User: The target is a DUF559 domain-containing protein from an unclassified Ignavibacteriota bacterium.

Target sequence: MKFIPYNTELKLRARELRKRLTKAERKIWADFLSSLNIPIKRQKVLDNYIVDFYCSKAKLVIEVDGDSHSTKDGIEYDEHRTAVLESFGLEVIRFTNDEVLFEFNKVQDTIIEKIASKAGIGIEELI

Starting antibody Fv, numbered sequentially along each chain: VH: DVKLVESGGGLVKLGGSLKLSCAASGFTFSSHIMSWVRQTPEKRLELVAVISGREGYTYYPDTVKGRFTISRDNAQNTLYLQMSSLKSEDTALYYCARYKSEDDGALDYWGQGTTLTVSS VL: DVVMTQTPLSLPVSLGDQASISCRSSQSLLYGNGVMELHWYLQKPGQSPKLLIYKASNRDSGVPDRFSGSGSGTDFTLKISRVEAEDLGVYFCSQDRDYRPTFGGGTKLEIK

Predicted complex (target, then binder):
């Protein structure tokens, strides 16, 4: 994207968010995503949105959502956001904080399978 | 004021069972991850079990997995620990403890504890 | 499992002294953004543990400013600038990356 309509504000907010990751975001990055053998970006600006994690080779957005995304307003926002991101050819997968913190192996397995499939590479190449 | 009050401790024979309770007040109980932490006679602190606030996910260390069950009743603001197949190593002071927040693993409130003694 | 090692096991002091307690983890507690889930608790005689310092350096509400925490990675320190009688007891450090805390063995702060 050459010019993003909200570049300055979104870039400042993205920089701020990278400094204040949630506990679940810190865990999934430190214990898993940062060690994958494929580039993963944190707090990436895509169009008018900041996404938690992004893998360009797999066209995959990975979101770790708190309780606020279970409200009616949060659900409507997430549905619109997903539709916009999907219009760019991206897939969005979401996990709750509790899934990351309590069901981490399942979260890892889901992400590995998704990246391998979408990027057309073997699972052994990722780890 | 946040308050956690444990009860149900006592003397139990090897292989026995006991259920502990923790009455919580002064905060939105369902919003907090809760734990049981025990203090051994040697004064070591050990995690016993953790339960998430709303979805009821649990974690147990291997030392108690399969023998202990943490549960909560969010309508009654009560945390439970069901213990079975008790061993001498389970003798301890059992604390109910609250996690500070979803983003912080500090235990910011502890009850006064209830004692379990496992006799041979 | 992350093993937490505290030194010293016992720390005799005079009132008004500075005290320093060390805690070391078997694995780095440093996340990529500098946040460290290292916490300090004080257990006064006959009482339950109380949170003192969270995330390495943040004082919990009501904790006097004579308490300070520092450190990074695997090595952490709790300092008390001027020990008072109400500071006596056993200090525990703890790590918690995933709601699965482990605790140090404790350091007893006591009067000479």
């Amino acid at each position: 994207m050459k010019f993003i309509p909200y570049n300055t504000e979104l870039k400042l907010r993205a920089r701020e968010l990278r400094k204040r990751l949630t506990k679940a975001e810190r865990k999934i990055w430190a214990d898993f995503l940062s060690s994958l053998n494929i580039p993963i970006k944190r707090q990436k600006v895509l169009d008018n949105y900041i996404v938690d994690f992004y893998c360009s080779k797999a066209k995959l957005v990975i979101e770790v959502d708190g309780d606020s995304h279970s409200t009616k307003d949060g659900i409507e926002y997430d549905e619109h956001r997903t539709a916009v991101l999907e219009s760019f050819g991206l897939e969005v997968i979401r996990f709750t904080n509790d899934e990351v913190l309590f069901e981490f192996n399942k979260v890892q397995d889901t992400i590995i399978e998704k990246i391998a499939s979408k990027a057309g590479i073997g699972i052994e190449e990722l780890i | 004021d946040v308050k956690l009050v444990e009860s149900g401790g006592g003397l139990v024979k090897l292989g026995g069972s006991l259920k502990l309770s923790c009455a919580a007040s002064g905060f939105t109980f369902s919003s907090h991850i809760m734990s049981w932490v025990r203090q051994t006679p040697e004064k070591r602190l050990e995690l016993v079990a953790v339960i998430s606030g709303r979805e009821g996910y649990t974690y147990y260390p291997d030392t108690v997995k399969g023998r202990f069950t943490i549960s909560r009743d969010n309508a009654q603001n009560t945390l439970y620990l069901q213990m079975s197949s008790l061993k001498s190593e389970d003798t301890a002071l059992y604390y109910c403890a609250r996690y500070k927040s979803e983003d912080d693993g500090a235990l910011d409130y502890w009850g006064q504890g209830t004692t379990l003694t496992v006799s041979s | 499992d992350v093993v937490m090692t505290q030194t010293p096991l016992s720390l005799p002091v005079s009132l008004g002294d500075q005290a320093s307690i060390s805690c070391r983890s078997s694995q780095s507690l440093l996340y990529g953004n500098g946040v460290m889930e290292l916490h300090w608790y004080l257990q006064k005689p006959g009482q339950s543990p109380k949170l003192l310092i969270y995330k390495a350096s943040n004082r919990d509400s009501g904790v006097p400013d004579r308490f300070s925490g520092s450190g990074s990675g695997t090595d952490f320190t709790l300092k008390i600038s001027r020990v008072e009688a109400e500071d006596l007891g056993v200090y525990f450090c703890s790590q918690d990356r995933d709601y699965r805390p482990t605790f140090g063995g404790g350091t007893k702060l006591e009067i000479k």

Expert: All the structures and changes in binding discussed here are computed predictions, not measurements.

User: What does VL Asn33Phe do?

Expert: It is predicted to be neutral. In CDR-L1, the asparagine lies against target Arg26, and the phenylalanine also reaches Leu21, Trp29 and Arg42. Meanwhile VH Asp103 loses a backbone hydrogen bond to target Arg26, which may offset the broader contact. The starting design remains the baseline.

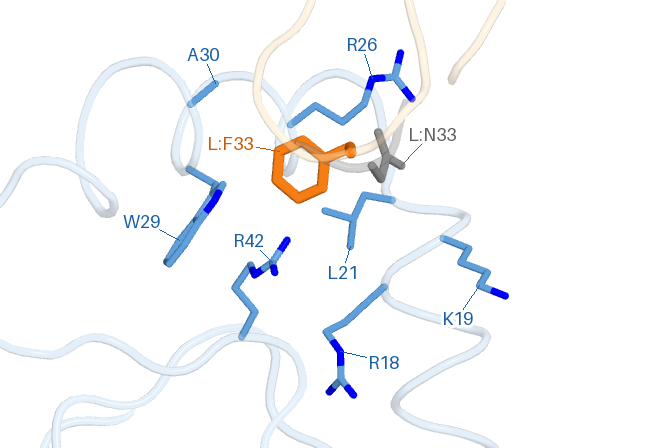
VL Asn33Phe near target Leu21, Arg26, Trp29 and Arg42, with the old side chain gray, the new one orange and target residues blue. Dashes in these pictures mark polar contacts in a single prediction; the text goes by what most predictions agree on, which may be fewer bonds.

User: What about VL Tyr99Arg?

Expert: The prediction is essentially unchanged, so the baseline stays. This CDR-L3 tyrosine rests against target Lys23, Leu101 and Phe102. Arginine gives up Leu101 and brings a positive charge near Lys23, and the VH Asp103 hydrogen bond again disappears. Its long aliphatic stem may preserve enough contact with Lys23 and Phe102 to be tolerated.

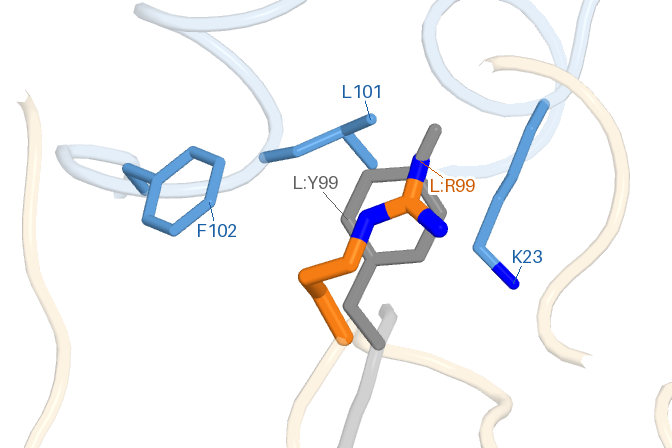
VL Tyr99Arg beside target Lys23, Leu101 and Phe102.

User: And VL Gly32Arg?

Expert: The predicted effect is strongly negative. This CDR-L1 glycine only grazes target Arg42, and the variant cannot be placed reliably on the target. A long, positive side chain might crowd the site or repel Arg42, or the loop may need glycine's flexibility.

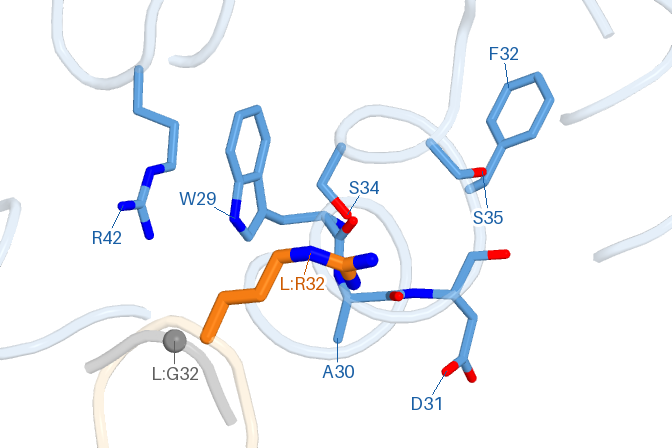
VL Gly32Arg overlaid on the baseline pose, near target Trp29, Ala30, Asp31 and Arg42.

User: How does VH Tyr57Asn fare?

Expert: It comes out behind in the prediction. The tyrosine, in CDR-H2, lies across target Asp98, Phe102 and Glu103, where a helix runs into a loop. With asparagine, the binding arrangement is uncertain. A small amide probably cannot replace the ring's broad surface.

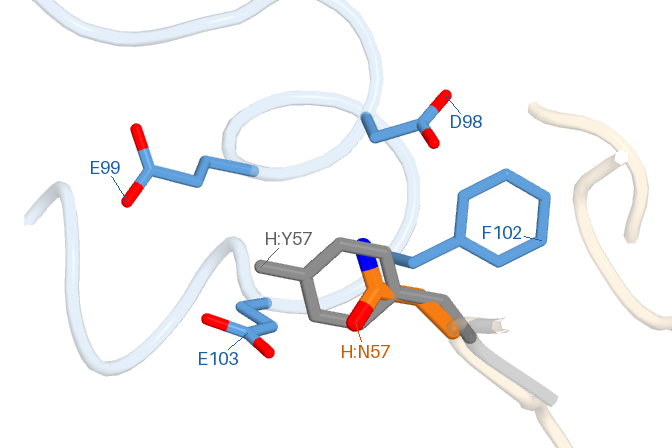
VH Tyr57Asn with target Asp98, Glu99, Phe102 and Glu103.

User: What happens with VL Asp96Trp?

Expert: The variant is much less likely to bind, by the model. This CDR-L3 aspartate makes a backbone hydrogen bond with target Lys23, and with tryptophan no dependable pose emerges. Replacing a small acid with a bulky ring plausibly crowds the lysine and removes a favorable charge.

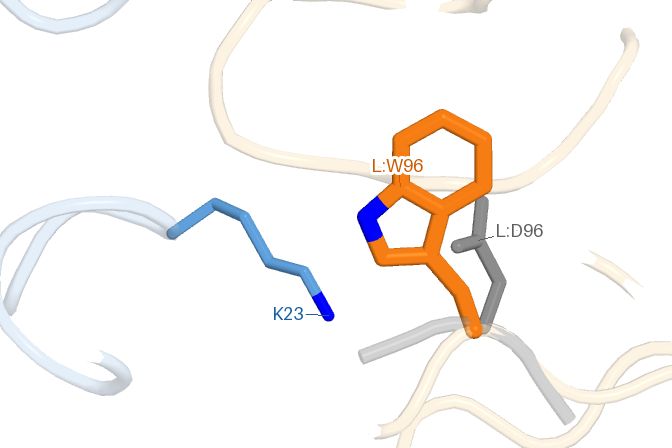
VL Asp96Trp beside target Lys23.

User: What about VH Asp103Glu + VL Tyr31Leu?

Expert: The pair is predicted to be beneficial and becomes the baseline. In CDR-L1, Tyr31 touches target Arg26 and Ala30, whereas leucine settles against Lys23, Arg26 and Lys27 and makes a backbone hydrogen bond with Arg26. It may suit the hydrocarbon stems of these basic residues, which line one helix.

In CDR-H3, Glu103 retains the backbone hydrogen bond to target Arg26 but leaves Thr22. Elsewhere, CDR-H2 gains contact with target Thr96 and Asp98, and VH Glu102 no longer sits near the like charge of Asp98, while VL Tyr99 loses target Phe102. Neither edit is tested alone, so the credit cannot be divided.

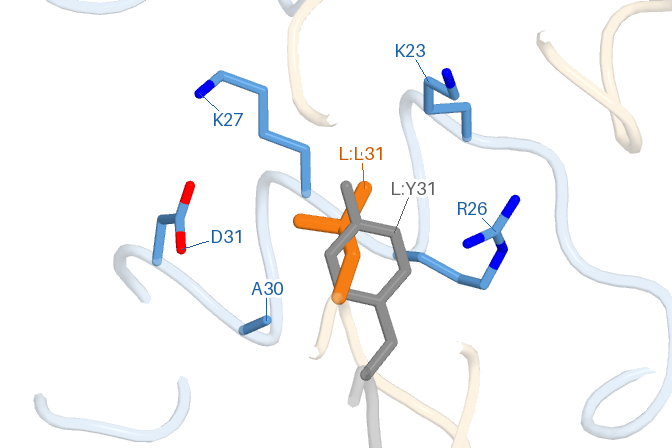
VL Tyr31Leu with target Lys23, Arg26, Lys27, Ala30 and Asp31.

User: How about VH Tyr57Phe + VL Arg97Ala?

Expert: This step falls far behind the new baseline in the prediction. VH Tyr57, now covering target Asp98, Glu99, Phe102 and Glu103, loses its hydroxyl, and alanine cannot make the salt bridge from VL Arg97 in CDR-L3 to target Asp31. The variant's placement is unreliable, and either loss could be responsible.

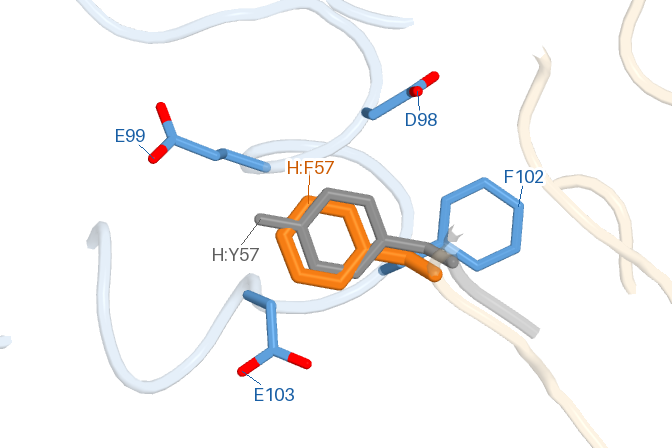
VH Tyr57Phe with target Asp98, Glu99, Phe102 and Glu103.

User: And VH Tyr57Trp + VL Leu31Trp?

Expert: The combination is predicted to be strongly deleterious. It enlarges both the ring over target Phe102 and the side chain nestled among target Lys23, Arg26 and Lys27. Crowding at either site is plausible, but without a trustworthy structure this is only an inference.

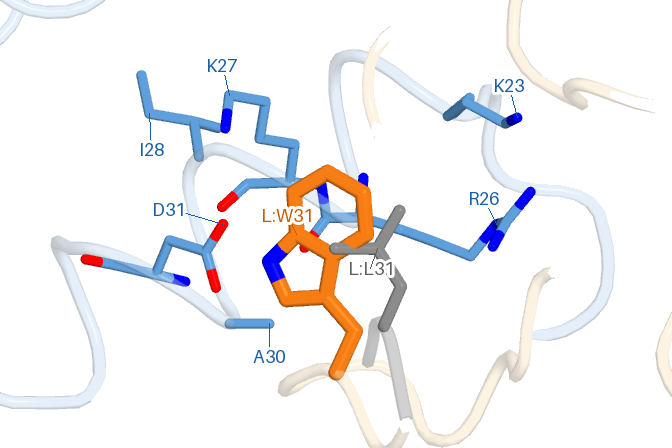
VL Leu31Trp overlaid on the baseline pose, near target Lys23, Arg26, Lys27, Ala30 and Asp31.

User: What does VH Ser52Tyr do?

Expert: Its predicted effect is negative. This CDR-H2 serine hydrogen-bonds to target Asp98 and touches Phe102. Tyrosine contacts Asp67 and Asp98 instead, without that bond. VH Gly53 and VH Glu102 gain hydrogen bonds to target Asp67, but VH Val50 loses target Phe102 and VH Glu55 loses its bond to target Thr96. The larger ring seems to displace the loop from a better fit.

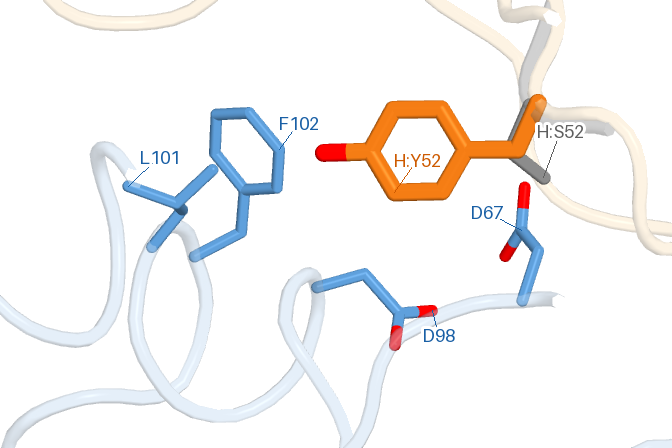
VH Ser52Tyr with the old binder overlaid on the new pose, near target Asp67, Asp98, Leu101 and Phe102.

User: What about VH Gly105Val?

Expert: It makes binding less likely, by the model. This CDR-H3 glycine forms a backbone hydrogen bond with target Lys23. Valine makes no consistent contact with the target, and the antibody sits differently. A branched side chain may not fit the space or backbone shape that glycine allows.

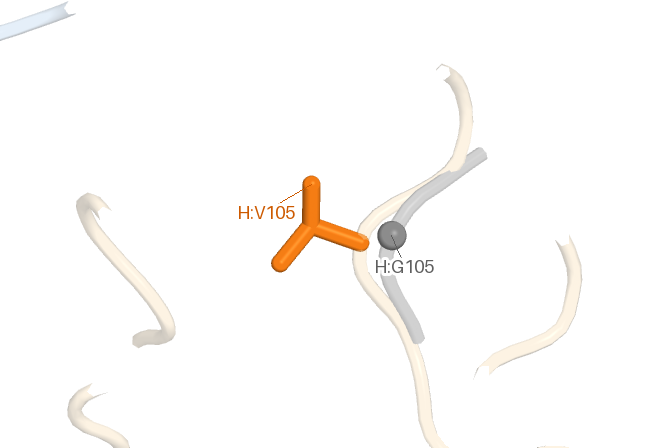
VH Gly105Val with the old binder overlaid on the new pose and no target residue close enough to draw.

User: How does VH Ser52Asp + VL Arg97Tyr fare?

Expert: The predicted effect is strongly negative, with no convincing placement of the antibody. Aspartate would put a negative charge where VH Ser52 hydrogen-bonds to target Asp98, and tyrosine cannot maintain the salt bridge from VL Arg97 to target Asp31. Both look electrostatically unfavorable, though their effects cannot be separated.

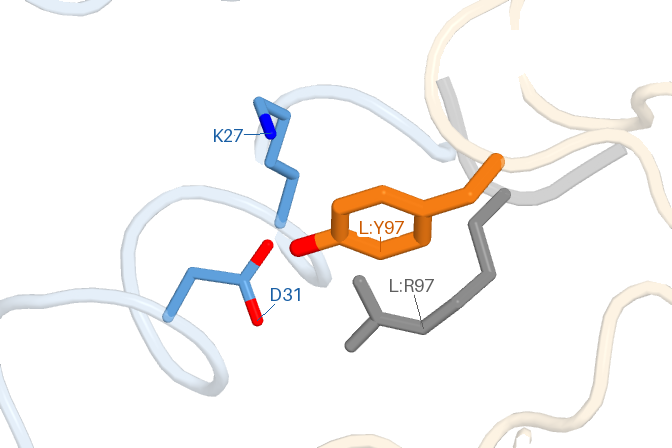
VL Arg97Tyr overlaid on the baseline pose, beside target Lys27 and Asp31.

User: And VH Arg54Lys + VL Leu31Ile?

Expert: The pair comes out behind in the prediction. In CDR-H2, Arg54 forms a salt bridge with target Asp67, which the shorter lysine hardly reaches. Isoleucine at VL 31 touches target Arg26 and Ala30, giving up leucine's contacts with Lys23 and Lys27 and its backbone hydrogen bond. VH Tyr59 and VL Tyr99 pick up target Phe102, apparently without compensating. Reach or branching could matter, even when the chemistry is conserved.

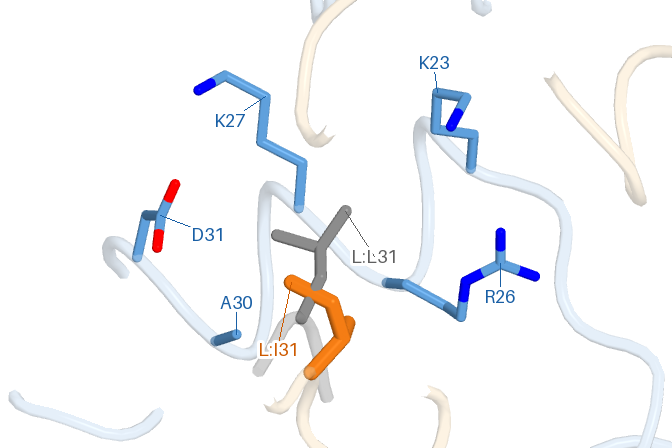
VL Leu31Ile with target Lys23, Arg26, Lys27, Ala30 and Asp31.

User: What happens with VH Thr58Val + VL Glu37Gln?

Expert: This step is predicted to be deleterious. Thr58, in CDR-H2, only brushes target Phe102, while Glu37, in CDR-L1, forms salt bridges with target Lys23 and Arg26. The pose changes, and neither replacement holds a lasting contact with the target. The lost charge is the more obvious suspect, but the edits are not tested separately.

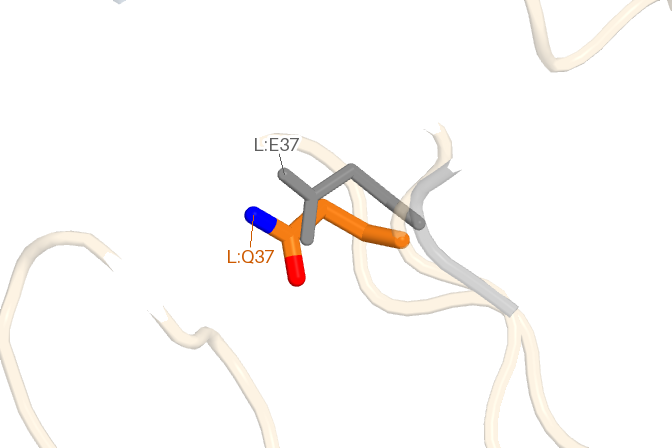
VL Glu37Gln with the old binder overlaid on the new pose and no target residue close enough to draw.

User: What about VL Tyr99Ile?

Expert: It comes out ahead in the prediction and becomes the baseline. By now the tyrosine touches target Lys23 and Leu101, and isoleucine keeps both while regaining Phe102. A compact hydrophobic side chain may fit better between the two target helices, although reaching Phe102 is no guarantee, since tyrosine does so in a variant that falls behind. VH Gly105 loses its hydrogen bond to target Lys23, suggesting that this bond is dispensable.

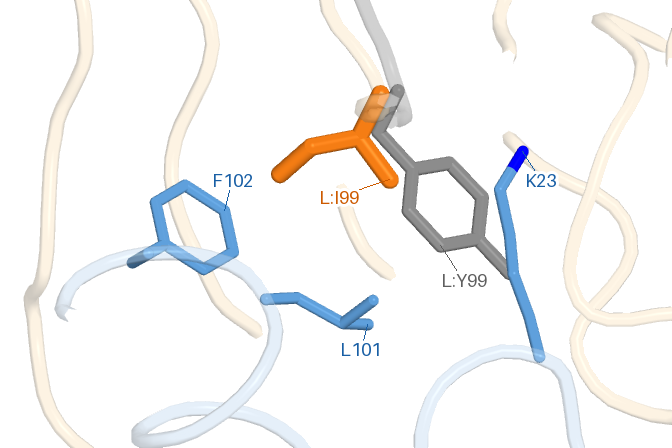
VL Tyr99Ile beside target Lys23, Leu101 and Phe102.

User: Which design is best overall?

Expert: The one carrying VH Asp103Glu + VL Tyr31Leu + VL Tyr99Ile. It is far ahead of the start in the prediction, with moderate confidence in its interface.

Final sequence: VH: DVKLVESGGGLVKLGGSLKLSCAASGFTFSSHIMSWVRQTPEKRLELVAVISGREGYTYYPDTVKGRFTISRDNAQNTLYLQMSSLKSEDTALYYCARYKSEEDGALDYWGQGTTLTVSS VL: DVVMTQTPLSLPVSLGDQASISCRSSQSLLLGNGVMELHWYLQKPGQSPKLLIYKASNRDSGVPDRFSGSGSGTDFTLKISRVEAEDLGVYFCSQDRDIRPTFGGGTKLEIK

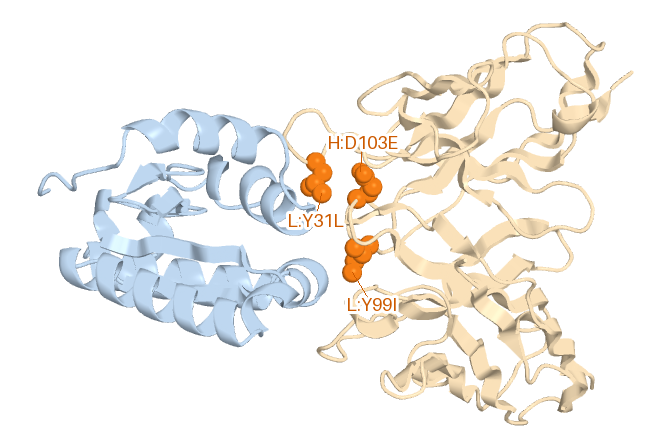
The final complex, with the target pale blue, the binder pale orange and side chains that differ from the start as orange spheres.

User: What does this target want from a binder?

Expert: Along the target helix bearing Lys23, Arg26 and Lys27, the predictions favor acids at VL 37, 96 and 98 to pair with the charges, and leucine at VL 31 against the stems. Arginines at VL 97 and VH 54 supply salt bridges to target Asp31 and Asp67. Around target Leu101 and Phe102, they favor hydrophobic cover from VH Ile33, VH Val50, VH Tyr57 and VL Ile99, with a small, uncharged serine at VH 52 beside target Asp98. VH Glu103 arrives with a favorable pair of edits but has no clear contact in the final model, so its role is uncertain.

The predictions argue against added bulk at VL 32, VL 96, VH 52 and VH 105, and against shrinking VH Tyr57. Removing salt bridges or putting tryptophan at VH 57 or VL 31 also looks risky, though that evidence comes only from paired edits. Extra contact alone, as with VL Phe33, need not improve predicted binding.